# Nanobody variants against a bacterial KTSC domain-containing protein

Target, a KTSC domain-containing protein from bacteria: MNREYVNSKMIKSIGYHQATSTLEIEFNSGAVWQYFDFPESCWYDFKGAESHGKFFHSSIKGQYVESHVG

Starting nanobody, numbered sequentially rather than by an antibody scheme: EVQLQASGGGFVQPGGSLRLSCAASGYTDRHYYMGWFRQAPGKEREFVSAISTGRSGGTYYADSVKGRFTISRDNSKNTVYLQMNSLRAEDTATYYCAPTTGRDLLYSPAGYAYWGQGTQVTVSS

The two are predicted to dock like this:
């Protein structure tokens, strides 16, 4: 999955695969997680968020089926 | 301990309807897919439908049941329903529900570790 780097103390890069509605986050720790059935509208909100870390905690963490993939 | 209770099976004529329920307890993941599979005698388990228990509630169907079956989730986090309409003889099987977090193995029995006893659906004139 193609990811783009972001400026965040927690998150290194973020990506979205539209065909499967899958969000992928690489954390600065090196962990890579996928979040499933993530709406495309939420992807654009996340990508444009002033704080990616704050958005993750408020709107992503613990709300989707997730898988640790790296 | 994980417990899965599938219910709602029965005997029905072709063209009829049944509603299956799956209740889960003891599953540790906060959000997961609940999958429905079916198995006729002498055949392998095959994917029927799945629903995400996460925020989005994404739904998935095998091509053979699209337009006839509807998967849904009660406002209760632990109960999933499969509404089966326009039933056909080839829908006759034992129906099983099972949870997974494996999106890439959603359609395969290999993606599921826990299975209940299932519920029998028989469609016959």
């Amino acid at each position: 999955m193609n990811r783009e780097y972001v400026n965040s103390k927690m998150i290194k890069s973020i990506g979205y695969h539209q065909a499967t509605s899958t969000l992928e986050i690489e954390f600065n720790s090196g962990a890579v997680w996928q979040y499933f059935d993530f709406p495309e509208s939420c992807w654009y909100d996340f990508k444009g968020a002033e704080s990616h870390g704050k958005f993750f905690h408020s709107s992503i963490k613990g709300q989707y089926v997730e898988s640790h993939v790296g | 301990e994980v417990q899965l209770q599938a219910s709602g099976g029965g005997f029905v004529q072709p063209g009829g309807s049944l509603r299956l329920s799956c209740a889960a307890s003891g599953y540790t993941d906060r959000h997961y897919y609940m999958g429905w599979f079916r198995q006729a005698p002498g055949k392998e388990r095959e994917f029927v439908s799945a629903i995400s228990t996460g925020r989005s509630g994404g739904t998935y169907y095998a091509d053979s049941v699209k337009g006839r079956f509807t998967i849904s989730r009660d406002n209760s986090k632990n109960t999933v329903y499969l509404q089966m309409n326009s039933l056909r003889a080839e829908d006759t099987a034992t129906y099983y529900c099972a949870p997974t977090t494996g999106r890439d193995l959603l359609y395969s029995p290999a993606g599921y570790a826990y299975w209940g006893q299932g519920t029998q659906v028989t469609v016959s004139s």

All structures and binding effects described here were computed, and none was measured.

## 1. Y33W

The starting nanobody served as the first template. Its Y33, in CDR1, lay against target F36, D37 and V65 and hydrogen-bonded to D37. After Y33W, the binder showed a large loss in predicted affinity. No reliable pose emerged. Tryptophan is bulkier than tyrosine and lacks its hydroxyl, so it probably could not keep the same fit and bond to the aspartate.

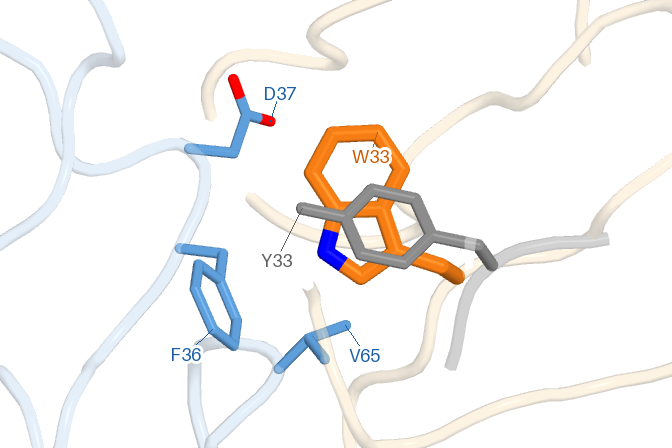
Y33W beside target F36, D37 and V65, with the old side chain in gray, the new one in orange and target residues in blue. Dashes in these pictures mark polar contacts in a single prediction; a bond that most other predictions lack is treated as absent in the text.

## 2. R30S

R30, in CDR1, rested on target G62 and hydrogen-bonded to its backbone. Grafting R30S onto the template left its modelled grip about the same. The serine made no lasting contact with the target, which suggested that the arginine's contacts had contributed little. The template kept R30.

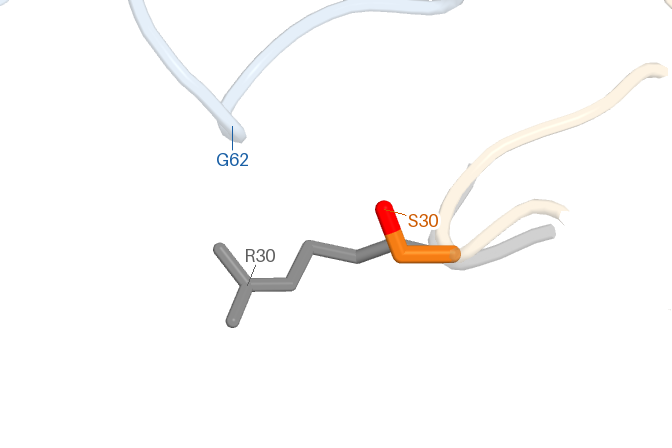
R30S beside target G62.

## 3. S52I and G58P

In CDR2, S52 grazed target D37 and V65, and G58 grazed D37. Under S52I and G58P together, predicted affinity went down sharply. The design could not be placed on the target with confidence. Isoleucine may have crowded the interface, or proline may have restricted a backbone that needed glycine's freedom, but the two effects could not be separated.

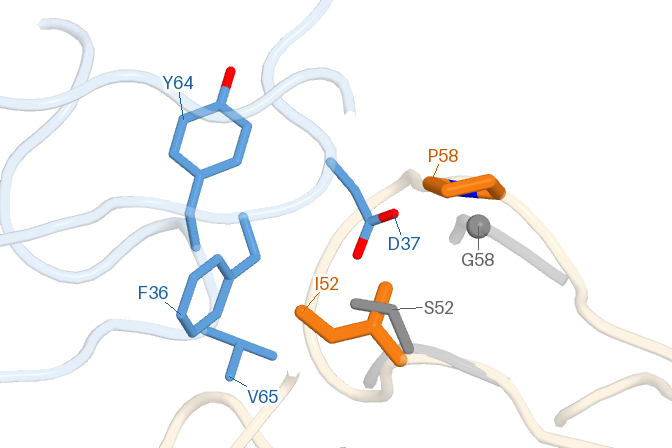
S52I and G58P laid onto the template's pose, with target F36, D37, Y64 and V65.

## 4. G54S

G54, in CDR2, made only faint contact with target Q63 and V65. Taken alone, G54S was expected to make the nanobody bind far less tightly than the template. The binding pose was left uncertain. Glycine tolerates tight spaces and unusual backbone angles, and the loop may have needed either property here.

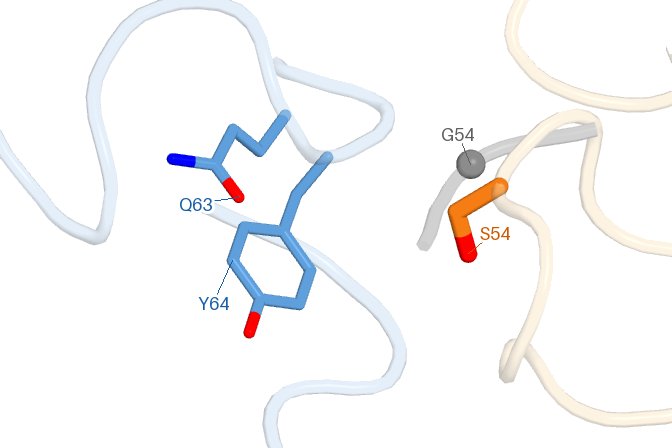
G54S laid onto the template's pose, with target Q63 and Y64.

## 5. T101Y

T101, in CDR3, sat against target V65. After T101Y, the binder showed a gain in computed affinity, and this design became the template.

The tyrosine only brushed target V65 and E66. Elsewhere, binder S56 gained contact with target P39, while binder Y33 lost its contact with target F36. The ring's own contacts did not explain the gain, which may have come from a small shift in how the nanobody sat.

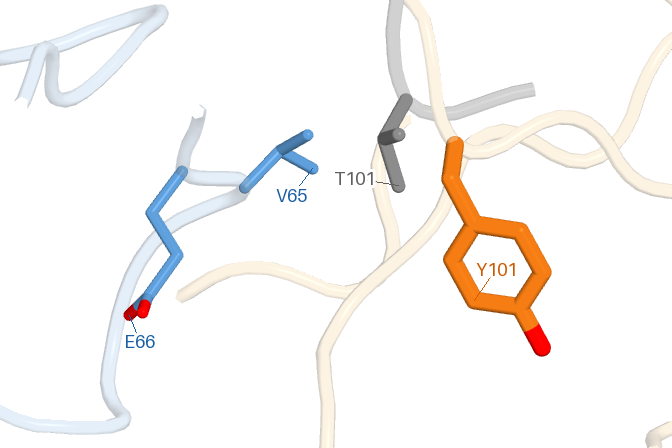
T101Y beside target V65 and E66.

## 6. R55S

R55, in CDR2, lay along target Q63 and Y64 and hydrogen-bonded to Q63 and the backbone of S59. Its main chain also bonded to that of Q63. Grafting R55S onto the template greatly loosened its predicted grip.

Serine still hydrogen-bonded to target Q63, including backbone to backbone, but lost the bond to S59 and the packing against Q63 and Y64. Local polar bonds apparently could not replace arginine's reach and contact surface.

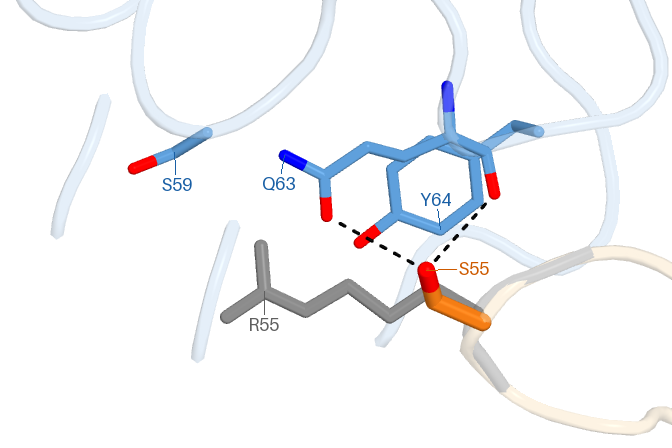
R55S beside target S59, Q63 and Y64.

## 7. S56T and R103G

S56, in CDR2, hydrogen-bonded to the backbone of target D37 and touched D37 and P39. R103, in CDR3, leaned on target F36. Under S56T and R103G, computed affinity fell steeply.

No dependable pose was found. Glycine removed the side chain that had covered target F36, and threonine's extra methyl may have misaligned the hydroxyl at binder position 56. Either edit could have been responsible.

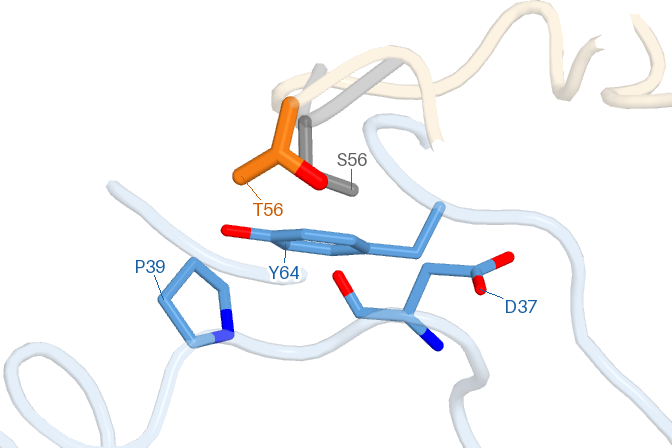
S56T laid onto the template's pose, with target D37, P39 and Y64.

## 8. H31R

H31, in CDR1, hydrogen-bonded to the backbone of target G62 and lay across Q63, Y64 and V65. Taken alone, the H31R variant was predicted to bind more tightly than the template, and it became the new one.

Arginine kept all of those contacts. In addition, binder Y60, in the framework, settled against target D37, and binder R103 gained hydrogen bonds to target T22 and the backbone of T20. The longer, more flexible side chain may have held the target loop while letting the rest of the nanobody seat better.

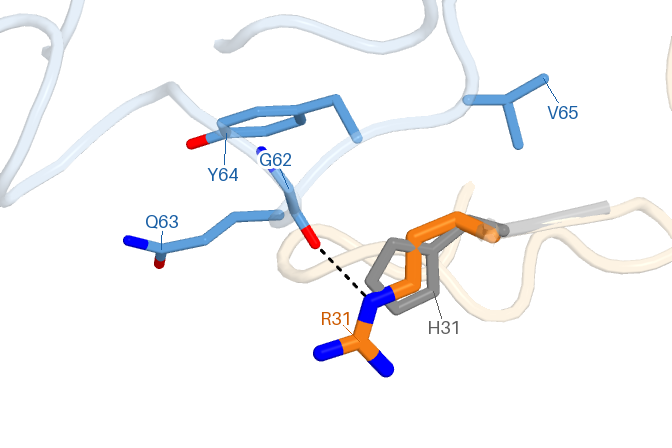
H31R beside target G62, Q63, Y64 and V65.

## 9. S56V

In the new template, binder S56 bonded to the backbone of target D37 and touched P39. After S56V, the binder showed a large loss in modelled affinity.

Valine still touched target P39 but had no hydroxyl for the hydrogen bond. Binder Y60 also lost its packing against target D37, although binder Y33 regained target F36. The missing bond was the likeliest cause, since a nonpolar side chain cannot satisfy a polar backbone group.

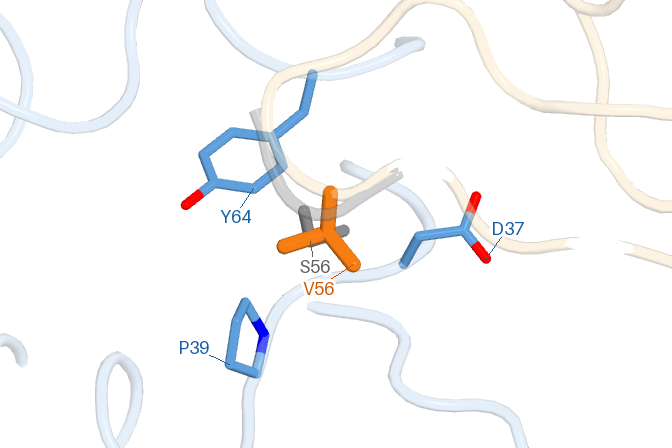
S56V beside target D37, P39 and Y64.

## 10. R31K and G102T

Binder R31 bonded to the backbone of target G62 and covered Q63, Y64 and V65. G102, in CDR3, had no stable contact with the target. Grafting R31K and G102T onto the template improved its predicted grip, and both edits were carried forward.

Lysine gave up the hydrogen bond and lay along the whole target stretch from G62 to V65. Binder T102 formed no lasting contact, though it may have stiffened CDR3. Neither edit was tried alone, so the gain belonged to the pair.

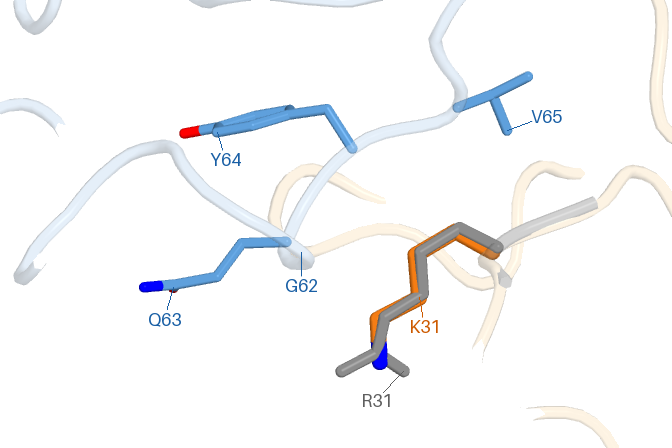
R31K beside target G62, Q63, Y64 and V65.

## 11. Y33R

Binder Y33 now hydrogen-bonded to target D37 and rested on V65. Under Y33R, predicted affinity dropped a long way, and no convincing pose remained. Arginine can pair with aspartate, but opposite charge was evidently not enough. Together with Y33W, this suggested that the site suited tyrosine's particular shape, a single flat ring tipped by a hydroxyl.

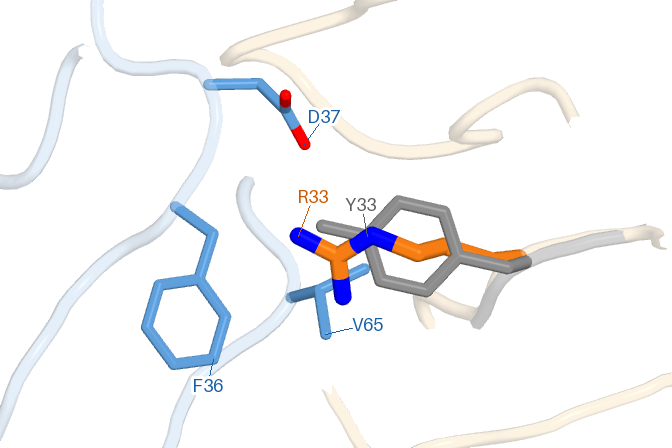
Y33R laid onto the template's pose, with target F36, D37 and V65.

## 12. R55L

Binder R55 still bonded to target S59 and Q63 and lay against Q63 and Y64. Taken alone, the R55L variant was expected to bind much less tightly than the template. Its placement on the target was uncertain. Leucine offers nonpolar surface but, like serine, lacks arginine's length and guanidinium tip, which were probably needed to reach the target's S59 backbone.

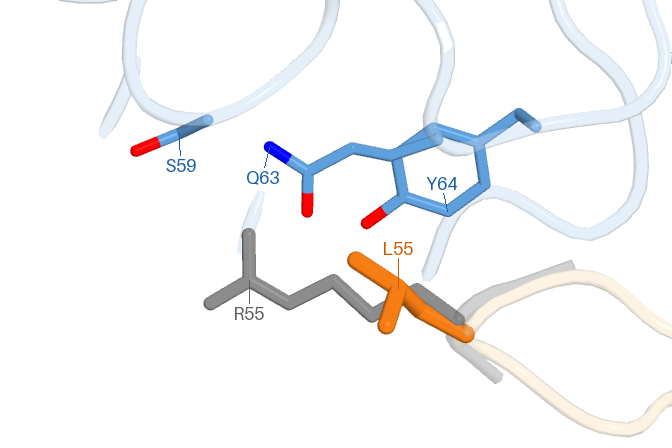
R55L laid onto the template's pose, with target S59, Q63 and Y64.

## 13. G54S

This edit recurred on the updated template, where binder G54 lightly touched target Q63 and Y64. After G54S, the binder showed a large loss in computed affinity.

This time a pose was obtained, with the serine pressed against target Y64. However, binder Y60 lost its packing against target D37, and binder R103 lost its bonds to target T20 and T22. Even a small side chain seemed to nudge the nanobody out of position, adding a local contact at the expense of others.

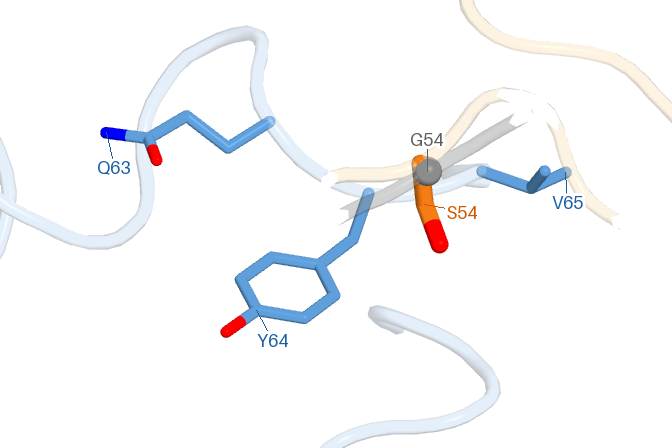
G54S beside target Q63, Y64 and V65.

## 14. S52R and Y101H

Binder S52 skimmed target D37 and V65, while binder Y101 skimmed target V65 and E66. Grafting S52R and Y101H onto the template severely loosened its modelled grip. There was no trustworthy pose to inspect. As in design 3, a larger residue at position 52 may have lacked room, but in both cases a second edit clouded the cause.

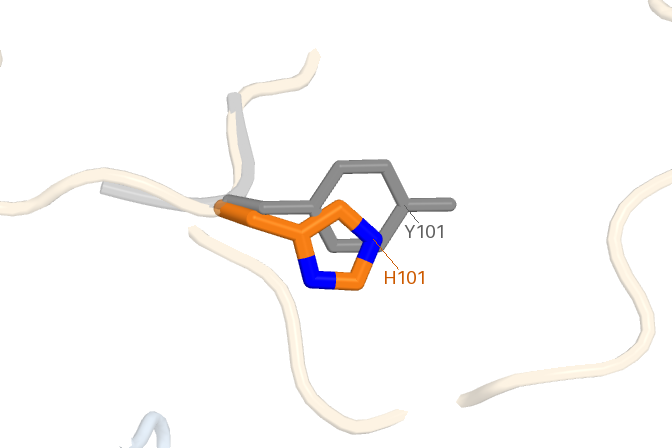
Y101H laid onto the template's pose, with no target residue close enough to be drawn.

## 15. R30H

By this stage, binder R30 made only a glancing contact with target E66. Under R30H, predicted affinity went down sharply. Histidine made similarly faint contacts with target Q63, Y64 and V65, which did not explain so large a loss. Serine had been tolerated here in design 2, so the cost may have been specific to histidine or to the later template.

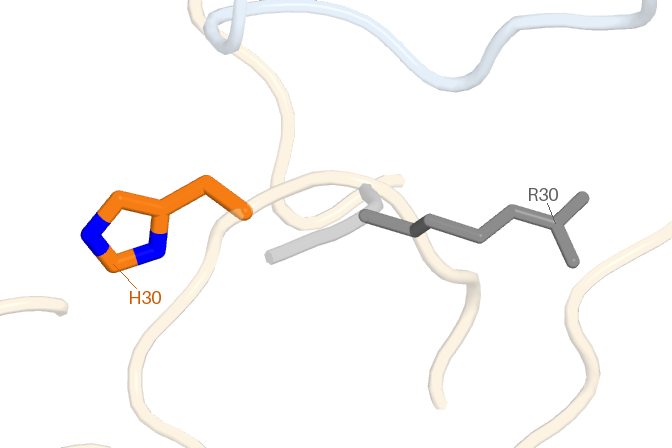
R30H with the old binder laid onto the new pose and no target residue close enough to be drawn.

## 16. K31S

Binder K31 stretched along target G62, Q63, Y64 and V65. Taken alone, the K31S variant was predicted to bind far less tightly than the template. Serine kept target Y64 and V65 but no longer reached G62 or Q63. Histidine, arginine and lysine had all engaged the whole stretch, so serine was probably too short.

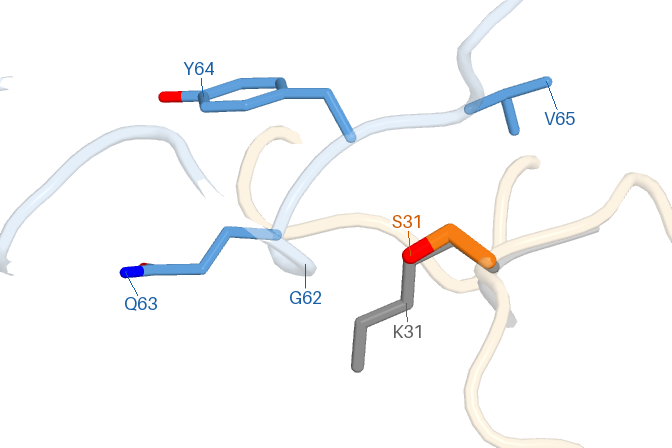
K31S beside target G62, Q63, Y64 and V65.

## 17. S56R

Binder S56 sat against target P39 and bonded to the backbone of D37. After S56R, the binder showed a steep loss in expected affinity.

Arginine touched target P39 and Y64 but did not make the backbone bond, and binder R103 lost its bond to target T22. As with valine, packing apparently could not stand in for a small, well-placed hydroxyl.

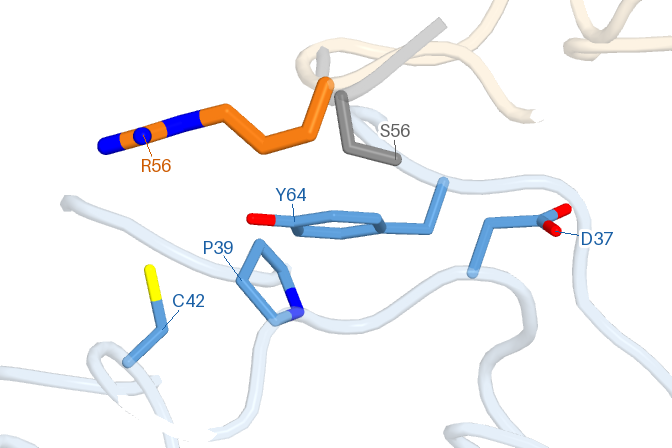
S56R beside target D37, P39, C42 and Y64.

## 18. Y101T and R103T

In CDR3, Y101 grazed target V65 and E66, while R103 lay on target F36 and bonded to T22 and the backbone of T20. Grafting Y101T and R103T onto the template greatly weakened its predicted grip.

The design had no well-defined pose. Y101T undid the favorable edit of design 5, and threonine at 103 was probably too short to reach arginine's partners. The share of each edit was unknown.

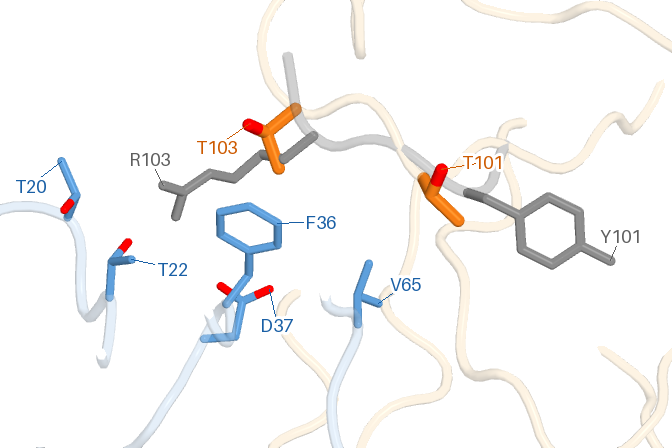
R103T and Y101T with target T20, T22, F36, D37 and V65.

## 19. R55T and Y101I

Binder R55 linked target S59, Q63 and Y64, and binder Y101 just reached target V65 and E66. Under R55T and Y101I, computed affinity fell far below the template's. No pose could be assigned with confidence. Losing R55 may have been enough, given the serine and leucine results, so this design said little about isoleucine at 101.

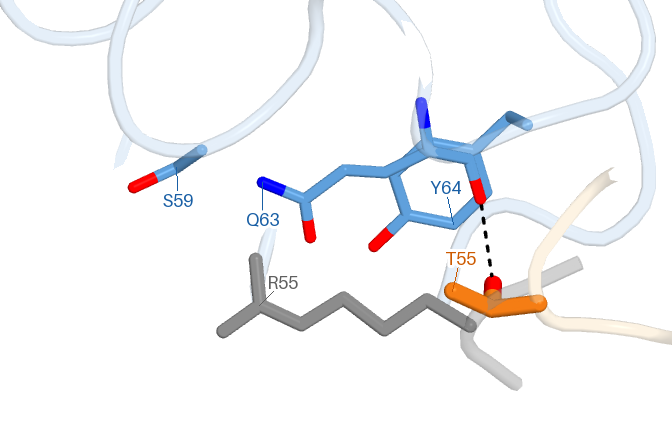
R55T beside target S59, Q63 and Y64.

## The best design and what the target favored

Design 10 was the best overall. It carried H31K, T101Y and G102T relative to the start and was predicted to bind far better, although confidence in its modelled interface was only moderate.

Final nanobody: EVQLQASGGGFVQPGGSLRLSCAASGYTDRKYYMGWFRQAPGKEREFVSAISTGRSGGTYYADSVKGRFTISRDNSKNTVYLQMNSLRAEDTATYYCAPTYTRDLLYSPAGYAYWGQGTQVTVSS

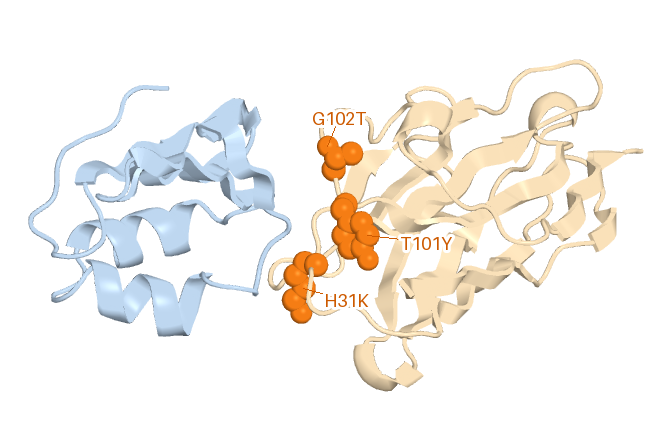
The whole final complex, with the target in pale blue, the binder in pale orange and the side chains that differ from the start as orange spheres.

The predictions favored a binder that held two target loops. Along target G62 to V65, they favored long, flexible side chains: lysine or arginine at binder position 31, and arginine at 55, which also reached the backbone of target S59. Around target D37, they favored precisely placed hydroxyls, supplied by binder Y33, S56 and Y60, although Y60 was never varied.

In CDR3, R103 extended the interface to the target strand residues T20, T22 and F36, but it was replaced only in paired edits. Tyrosine was favored over threonine at binder position 101 despite little direct contact, and T102 was supported only in company with K31.

The predictions argued against serine at binder position 31, a shorter residue at 55, tryptophan or arginine at 33, and valine or arginine at 56. They also disfavored histidine at 30 and, less certainly, bulk at 52 or proline at 58. Position 54 was best left as glycine, because even serine, which added a contact of its own, came with lost contacts elsewhere in the interface.